Researcher: The target is pyridine nucleotide-disulfide oxidoreductase from Bacillaceae, possibly a single domain of it: MEETLLDDFKEFLEEYRTSWNSVNPERMSAHQSKDLEVRWANPEAIVSDWGDEEAKQGWNEAYKQYQGRNPEWLFEDVLIEINKQKEGVAVFWVGFKVDGKMTNAKLLFIETFRKENSKWKKIREYVENSFAS

The starting nanobody, numbered sequentially along its chain, is: EVQLVESGGGLVQPGGSLRLSCAASGFFFFMAPMYWVRQAPGKGLEWVSEIHSLDFEAKYADSVEGRFTISRDNAKNTLYLQMNSLRPEDTAVYYCAKLEGDETEVTEEGISRGQGTLVTVSS

Modeller: Every structure and binding effect discussed here is predicted by computation rather than measured.

Researcher: What does the first replacement, F27Y in the binder's CDR1, do?

Modeller: It is predicted to be harmless, but brings no gain, so the starting design stands. Either ring only grazes the target's W50, and the added hydroxyl finds no partner.

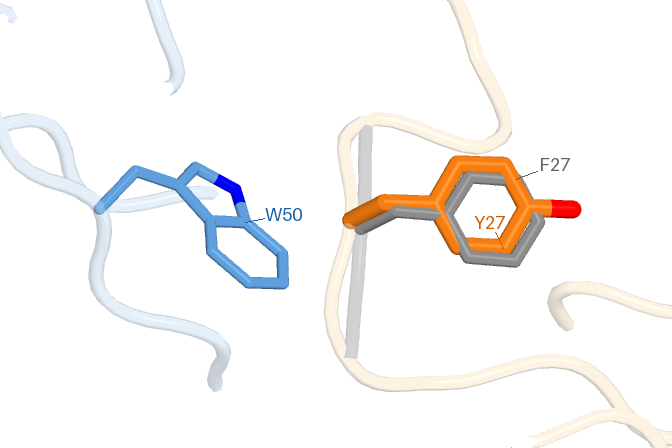
F27Y is shown beside target W50, with the old side chain gray, the new one orange and target residues blue. Throughout, dashed lines are the polar contacts of just the one model drawn; the description keeps to bonds found in a majority of the models.

Researcher: And F30W, in the same loop?

Modeller: This too is predicted to be harmless, and is not kept. Phenylalanine rests against the target's W40 and N129. Tryptophan also reaches L107 and V127, but covering more surface yields no evident advantage.

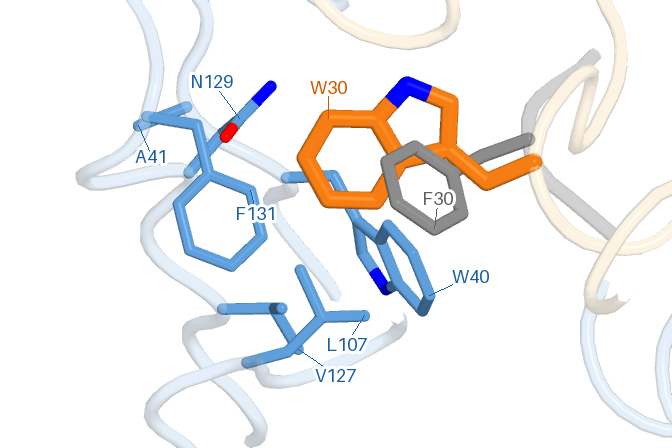
F30W is shown with target W40, L107, V127 and N129.

Researcher: What about D102Q in CDR3?

Modeller: The prediction is neutral, so D102 stays. Aspartate hydrogen-bonds to the target's N60, whereas glutamine merely brushes N60 and K64. That bond seems dispensable when another polar residue takes its place.

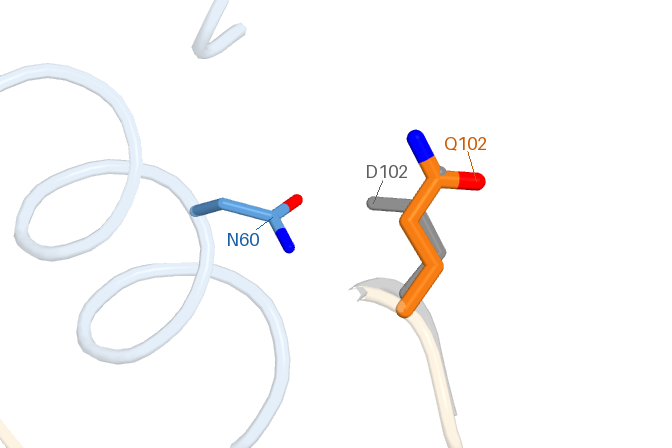
D102Q is shown beside target N60.

Researcher: How do H52S and L54F fare together in CDR2?

Modeller: The pair is predicted to be harmless, and neither is carried forward. Serine keeps histidine's contact with the target's Y66 and adds a hydrogen bond. Phenylalanine, like leucine, sits against the target's aromatic Y66, W73 and F96, with its backbone bond to Y66 intact.

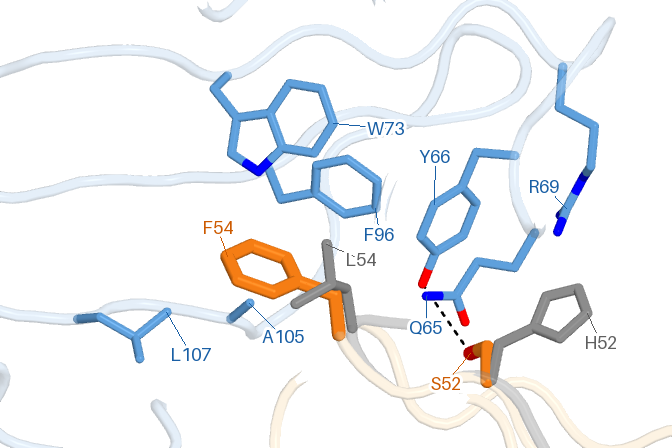
H52S and L54F are shown with target Y66, W73 and F96.

Researcher: What happens with D55G, also in CDR2?

Modeller: It is predicted to be very harmful, and is dropped. Aspartate hydrogen-bonds to the target's Y66 through both backbone and side chain, and lies against V98 and T103. The variant cannot be placed reliably on the target, so I can only infer that losing the side chain removes an anchor.

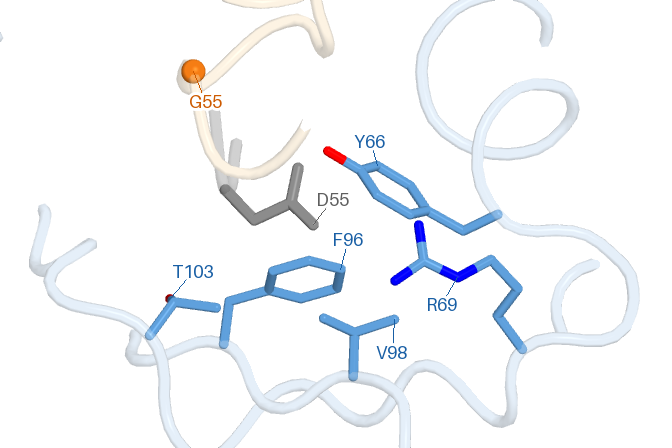
D55G, laid onto the earlier design's pose, is shown with target Y66, R69, V98 and T103.

Researcher: Back in CDR1, what does F28W do?

Modeller: It is predicted to be harmless, and is not adopted. Phenylalanine contacts the target's W40 and W50. Tryptophan keeps W50 and trades W40 for V38, A55, G58, W59 and E125. Meanwhile the binder's M31 loses target W40 and G58, so gains and losses may cancel.

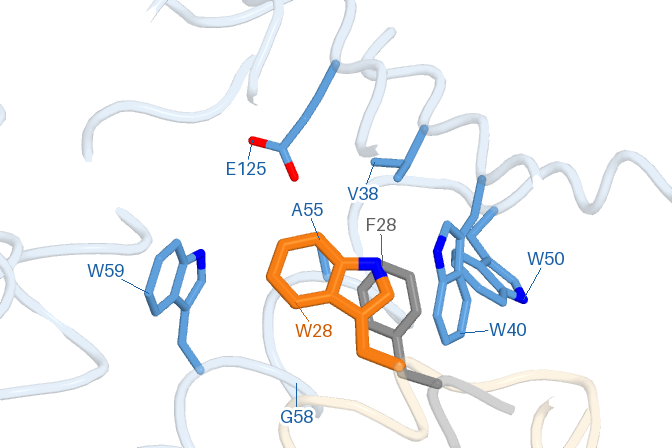
F28W is shown among target V38, W40, W50 and W59.

Researcher: And K98I in CDR3?

Modeller: That replacement is predicted to be harmful, so the start remains the best design so far. Lysine forms a salt bridge with the target's helical E61, which isoleucine cannot do. The lost charge pair is a plausible cause, though the variant's placement is uncertain.

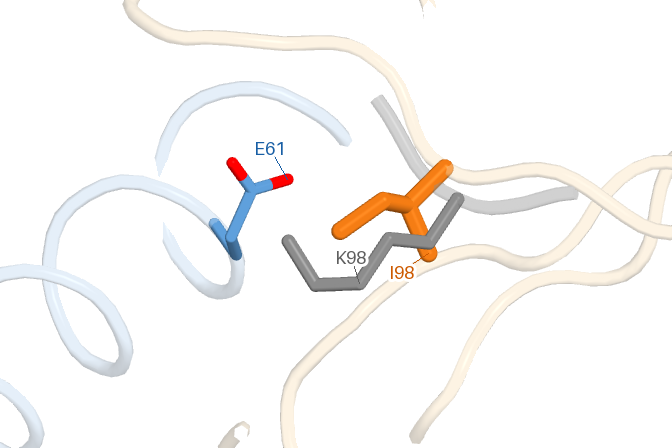
K98I is shown beside target E61.

Researcher: What comes of F28I in CDR1?

Modeller: It is predicted to be helpful, and gives the best design so far. Isoleucine retains the target's W40 and W50 and adds E54. The binder's M31 also gains a hydrogen bond between its backbone and that of target A62, although binder D55 loses target T103. A smaller hydrophobic side chain may let the loop settle against the helix.

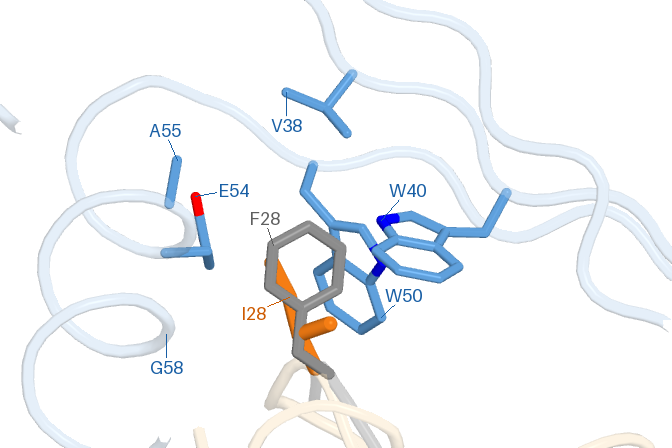
F28I is shown with target W40, W50 and E54.

Researcher: On that design, what about F27Y with A32K, both in CDR1?

Modeller: Together they are predicted to be very harmful, and both are discarded. Beforehand, F27 skims the target's W50 and A32 sits against its E61; afterwards there is no dependable model of the complex. F27Y alone is neutral in the starting design, which points toward A32K. Lysine may be too long for the space, despite a charge that complements E61.

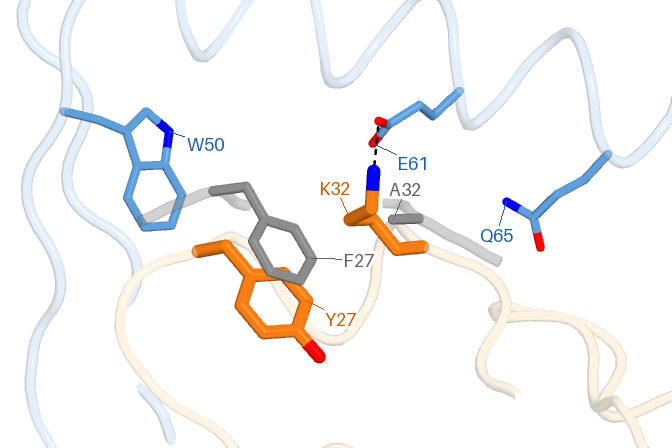
F27Y and A32K are shown with target W50, E61 and Q65.

Researcher: How does the round with I28M and P33A in that loop go?

Modeller: The combination is predicted to be helpful, and becomes the best design so far. Methionine keeps isoleucine's target partners, W40, W50 and E54. Proline touches the target's E61 and Q65, and alanine only Q65, which the binder's H52 no longer contacts. These contacts do not explain the gain, and neither replacement can be credited alone.

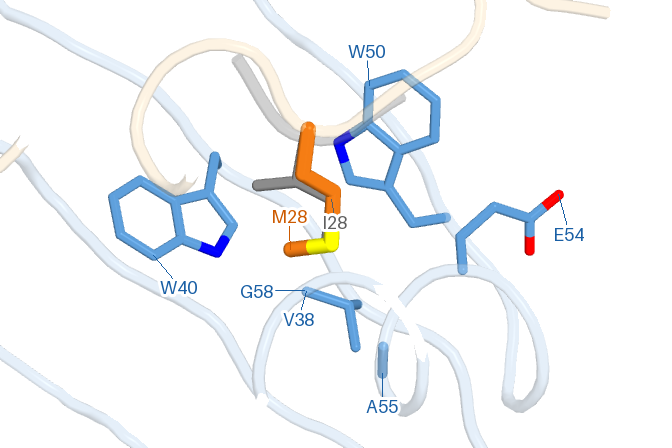
I28M is shown with target W40, W50 and E54.

Researcher: What if F30G is added in CDR1?

Modeller: It is predicted to be helpful, and is carried forward. Phenylalanine leans on the target's W40, while glycine hardly reaches it, and the binder's M31 now meets that ring. Removing the bulk may give the neighbouring methionine room.

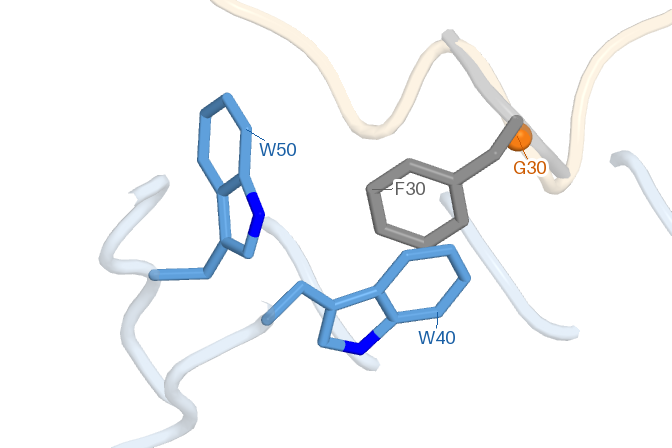
F30G is shown with target W40 and W50.

Researcher: What do D55I and E57D do in CDR2?

Modeller: They are predicted to be very harmful, and neither is kept. Position 57 retains its salt bridge to the target's R69. Isoleucine at 55 contacts target Y66, F96, V98 and T103, but gives up the hydrogen bonds to Y66 and the salt bridge that aspartate makes with R69 in the best design so far. Given D55G, those polar losses are the likelier cause, though this round does not separate the replacements.

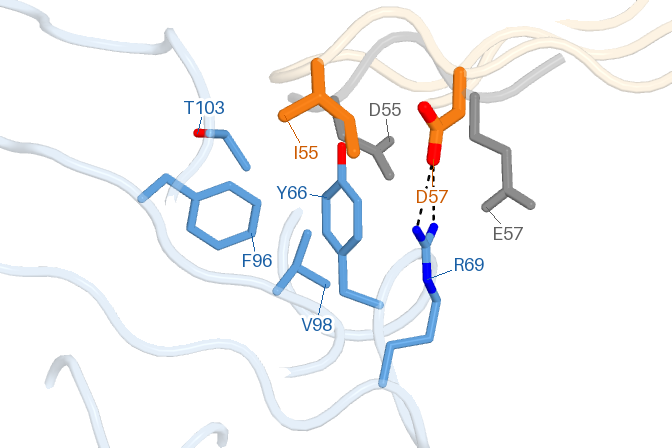
D55I and E57D are shown with target Y66, R69, F96, V98 and T103.

Researcher: And D102W in CDR3?

Modeller: Tryptophan is predicted to be harmful there, so aspartate remains. The hydrogen bond to the target's N60 gives way to packing against P25, N60 and K64. Glutamine loses that bond without penalty, so a bulky ring on a largely polar patch is the more plausible problem.

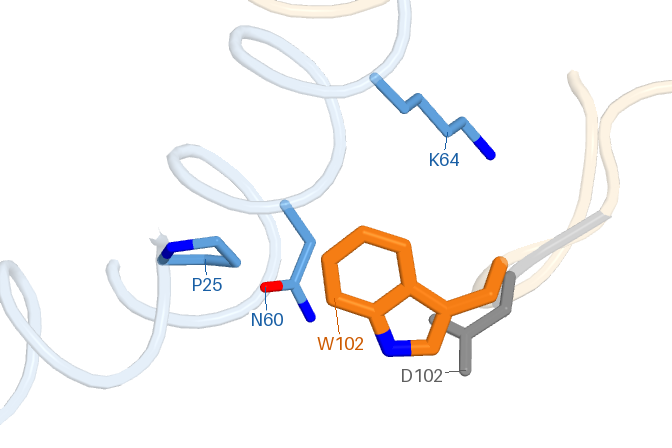
D102W is shown with target P25, N60 and K64.

Researcher: What does G30A do in CDR1?

Modeller: It is predicted to be harmless, with no improvement, so glycine stays. Alanine makes fuller contact with the target's W40 than glycine does, and the binder's F56 picks up target A132. A methyl group apparently fits.

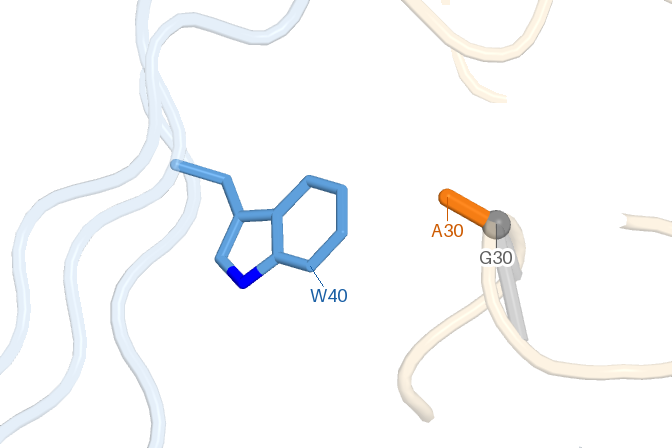
G30A is shown beside target W40.

Researcher: And F27R, in the same loop?

Modeller: It is predicted to be very harmful, and is rejected. Where phenylalanine only grazes the target's W50, arginine lies against W50 and E54, forms a salt bridge with E54 and hydrogen-bonds to the backbone of D49. However, binder M28 loses target W40, and binder M31 loses target W59 and A62. Despite other added contacts, arginine may pull CDR1 out of a better arrangement.

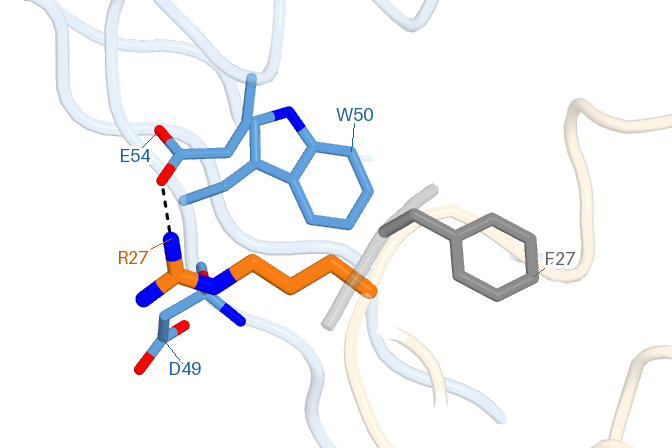
F27R is shown with target D49, W50 and E54.

Researcher: Which design is best overall?

Modeller: The one carrying F28M, F30G and P33A, which is predicted to be far better than the start: EVQLVESGGGLVQPGGSLRLSCAASGFMFGMAAMYWVRQAPGKGLEWVSEIHSLDFEAKYADSVEGRFTISRDNAKNTLYLQMNSLRPEDTAVYYCAKLEGDETEVTEEGISRGQGTLVTVSS

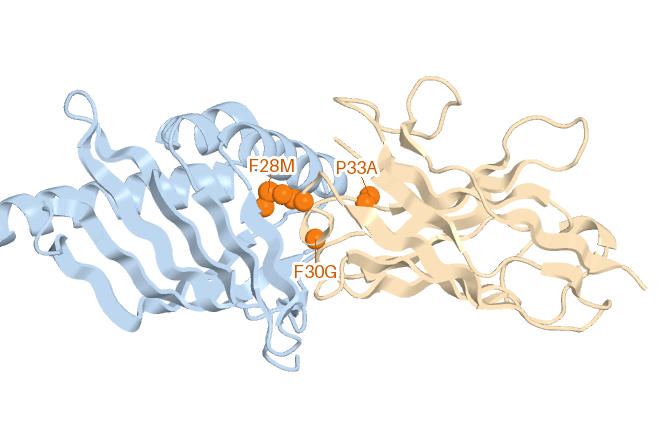
The whole final complex is shown with the target pale blue, the binder pale orange and the side chains that differ from the start as orange spheres.

Researcher: So what does this target want from a binder?

Modeller: In CDR1, the predictions favor a non-aromatic hydrophobic residue at 28 against the target's W40 and W50, and glycine or alanine at 30. The binder's M31 then spans target W40 and the helix from G58 to A62. Alanines at 32 and 33 sit against target E61 and Q65, though A33 is supported only alongside M28.

In CDR2, they favor a hydrophobic residue at 54 against the target's Y66, W73 and F96, and aspartate at 55 for Y66 and R69. Binder S53 and E57 add polar links to target Q65 and R69. In CDR3, they favor lysine at 98 opposite target E61 and a modest polar residue at 102, flanked by backbone bonds to target N60 and K64.

They disfavor arginine at 27, tryptophan at 102, losing D55 or K98, and probably a long side chain at 32. Extra contacts at one position are a poor guide, especially when its neighbours lose theirs.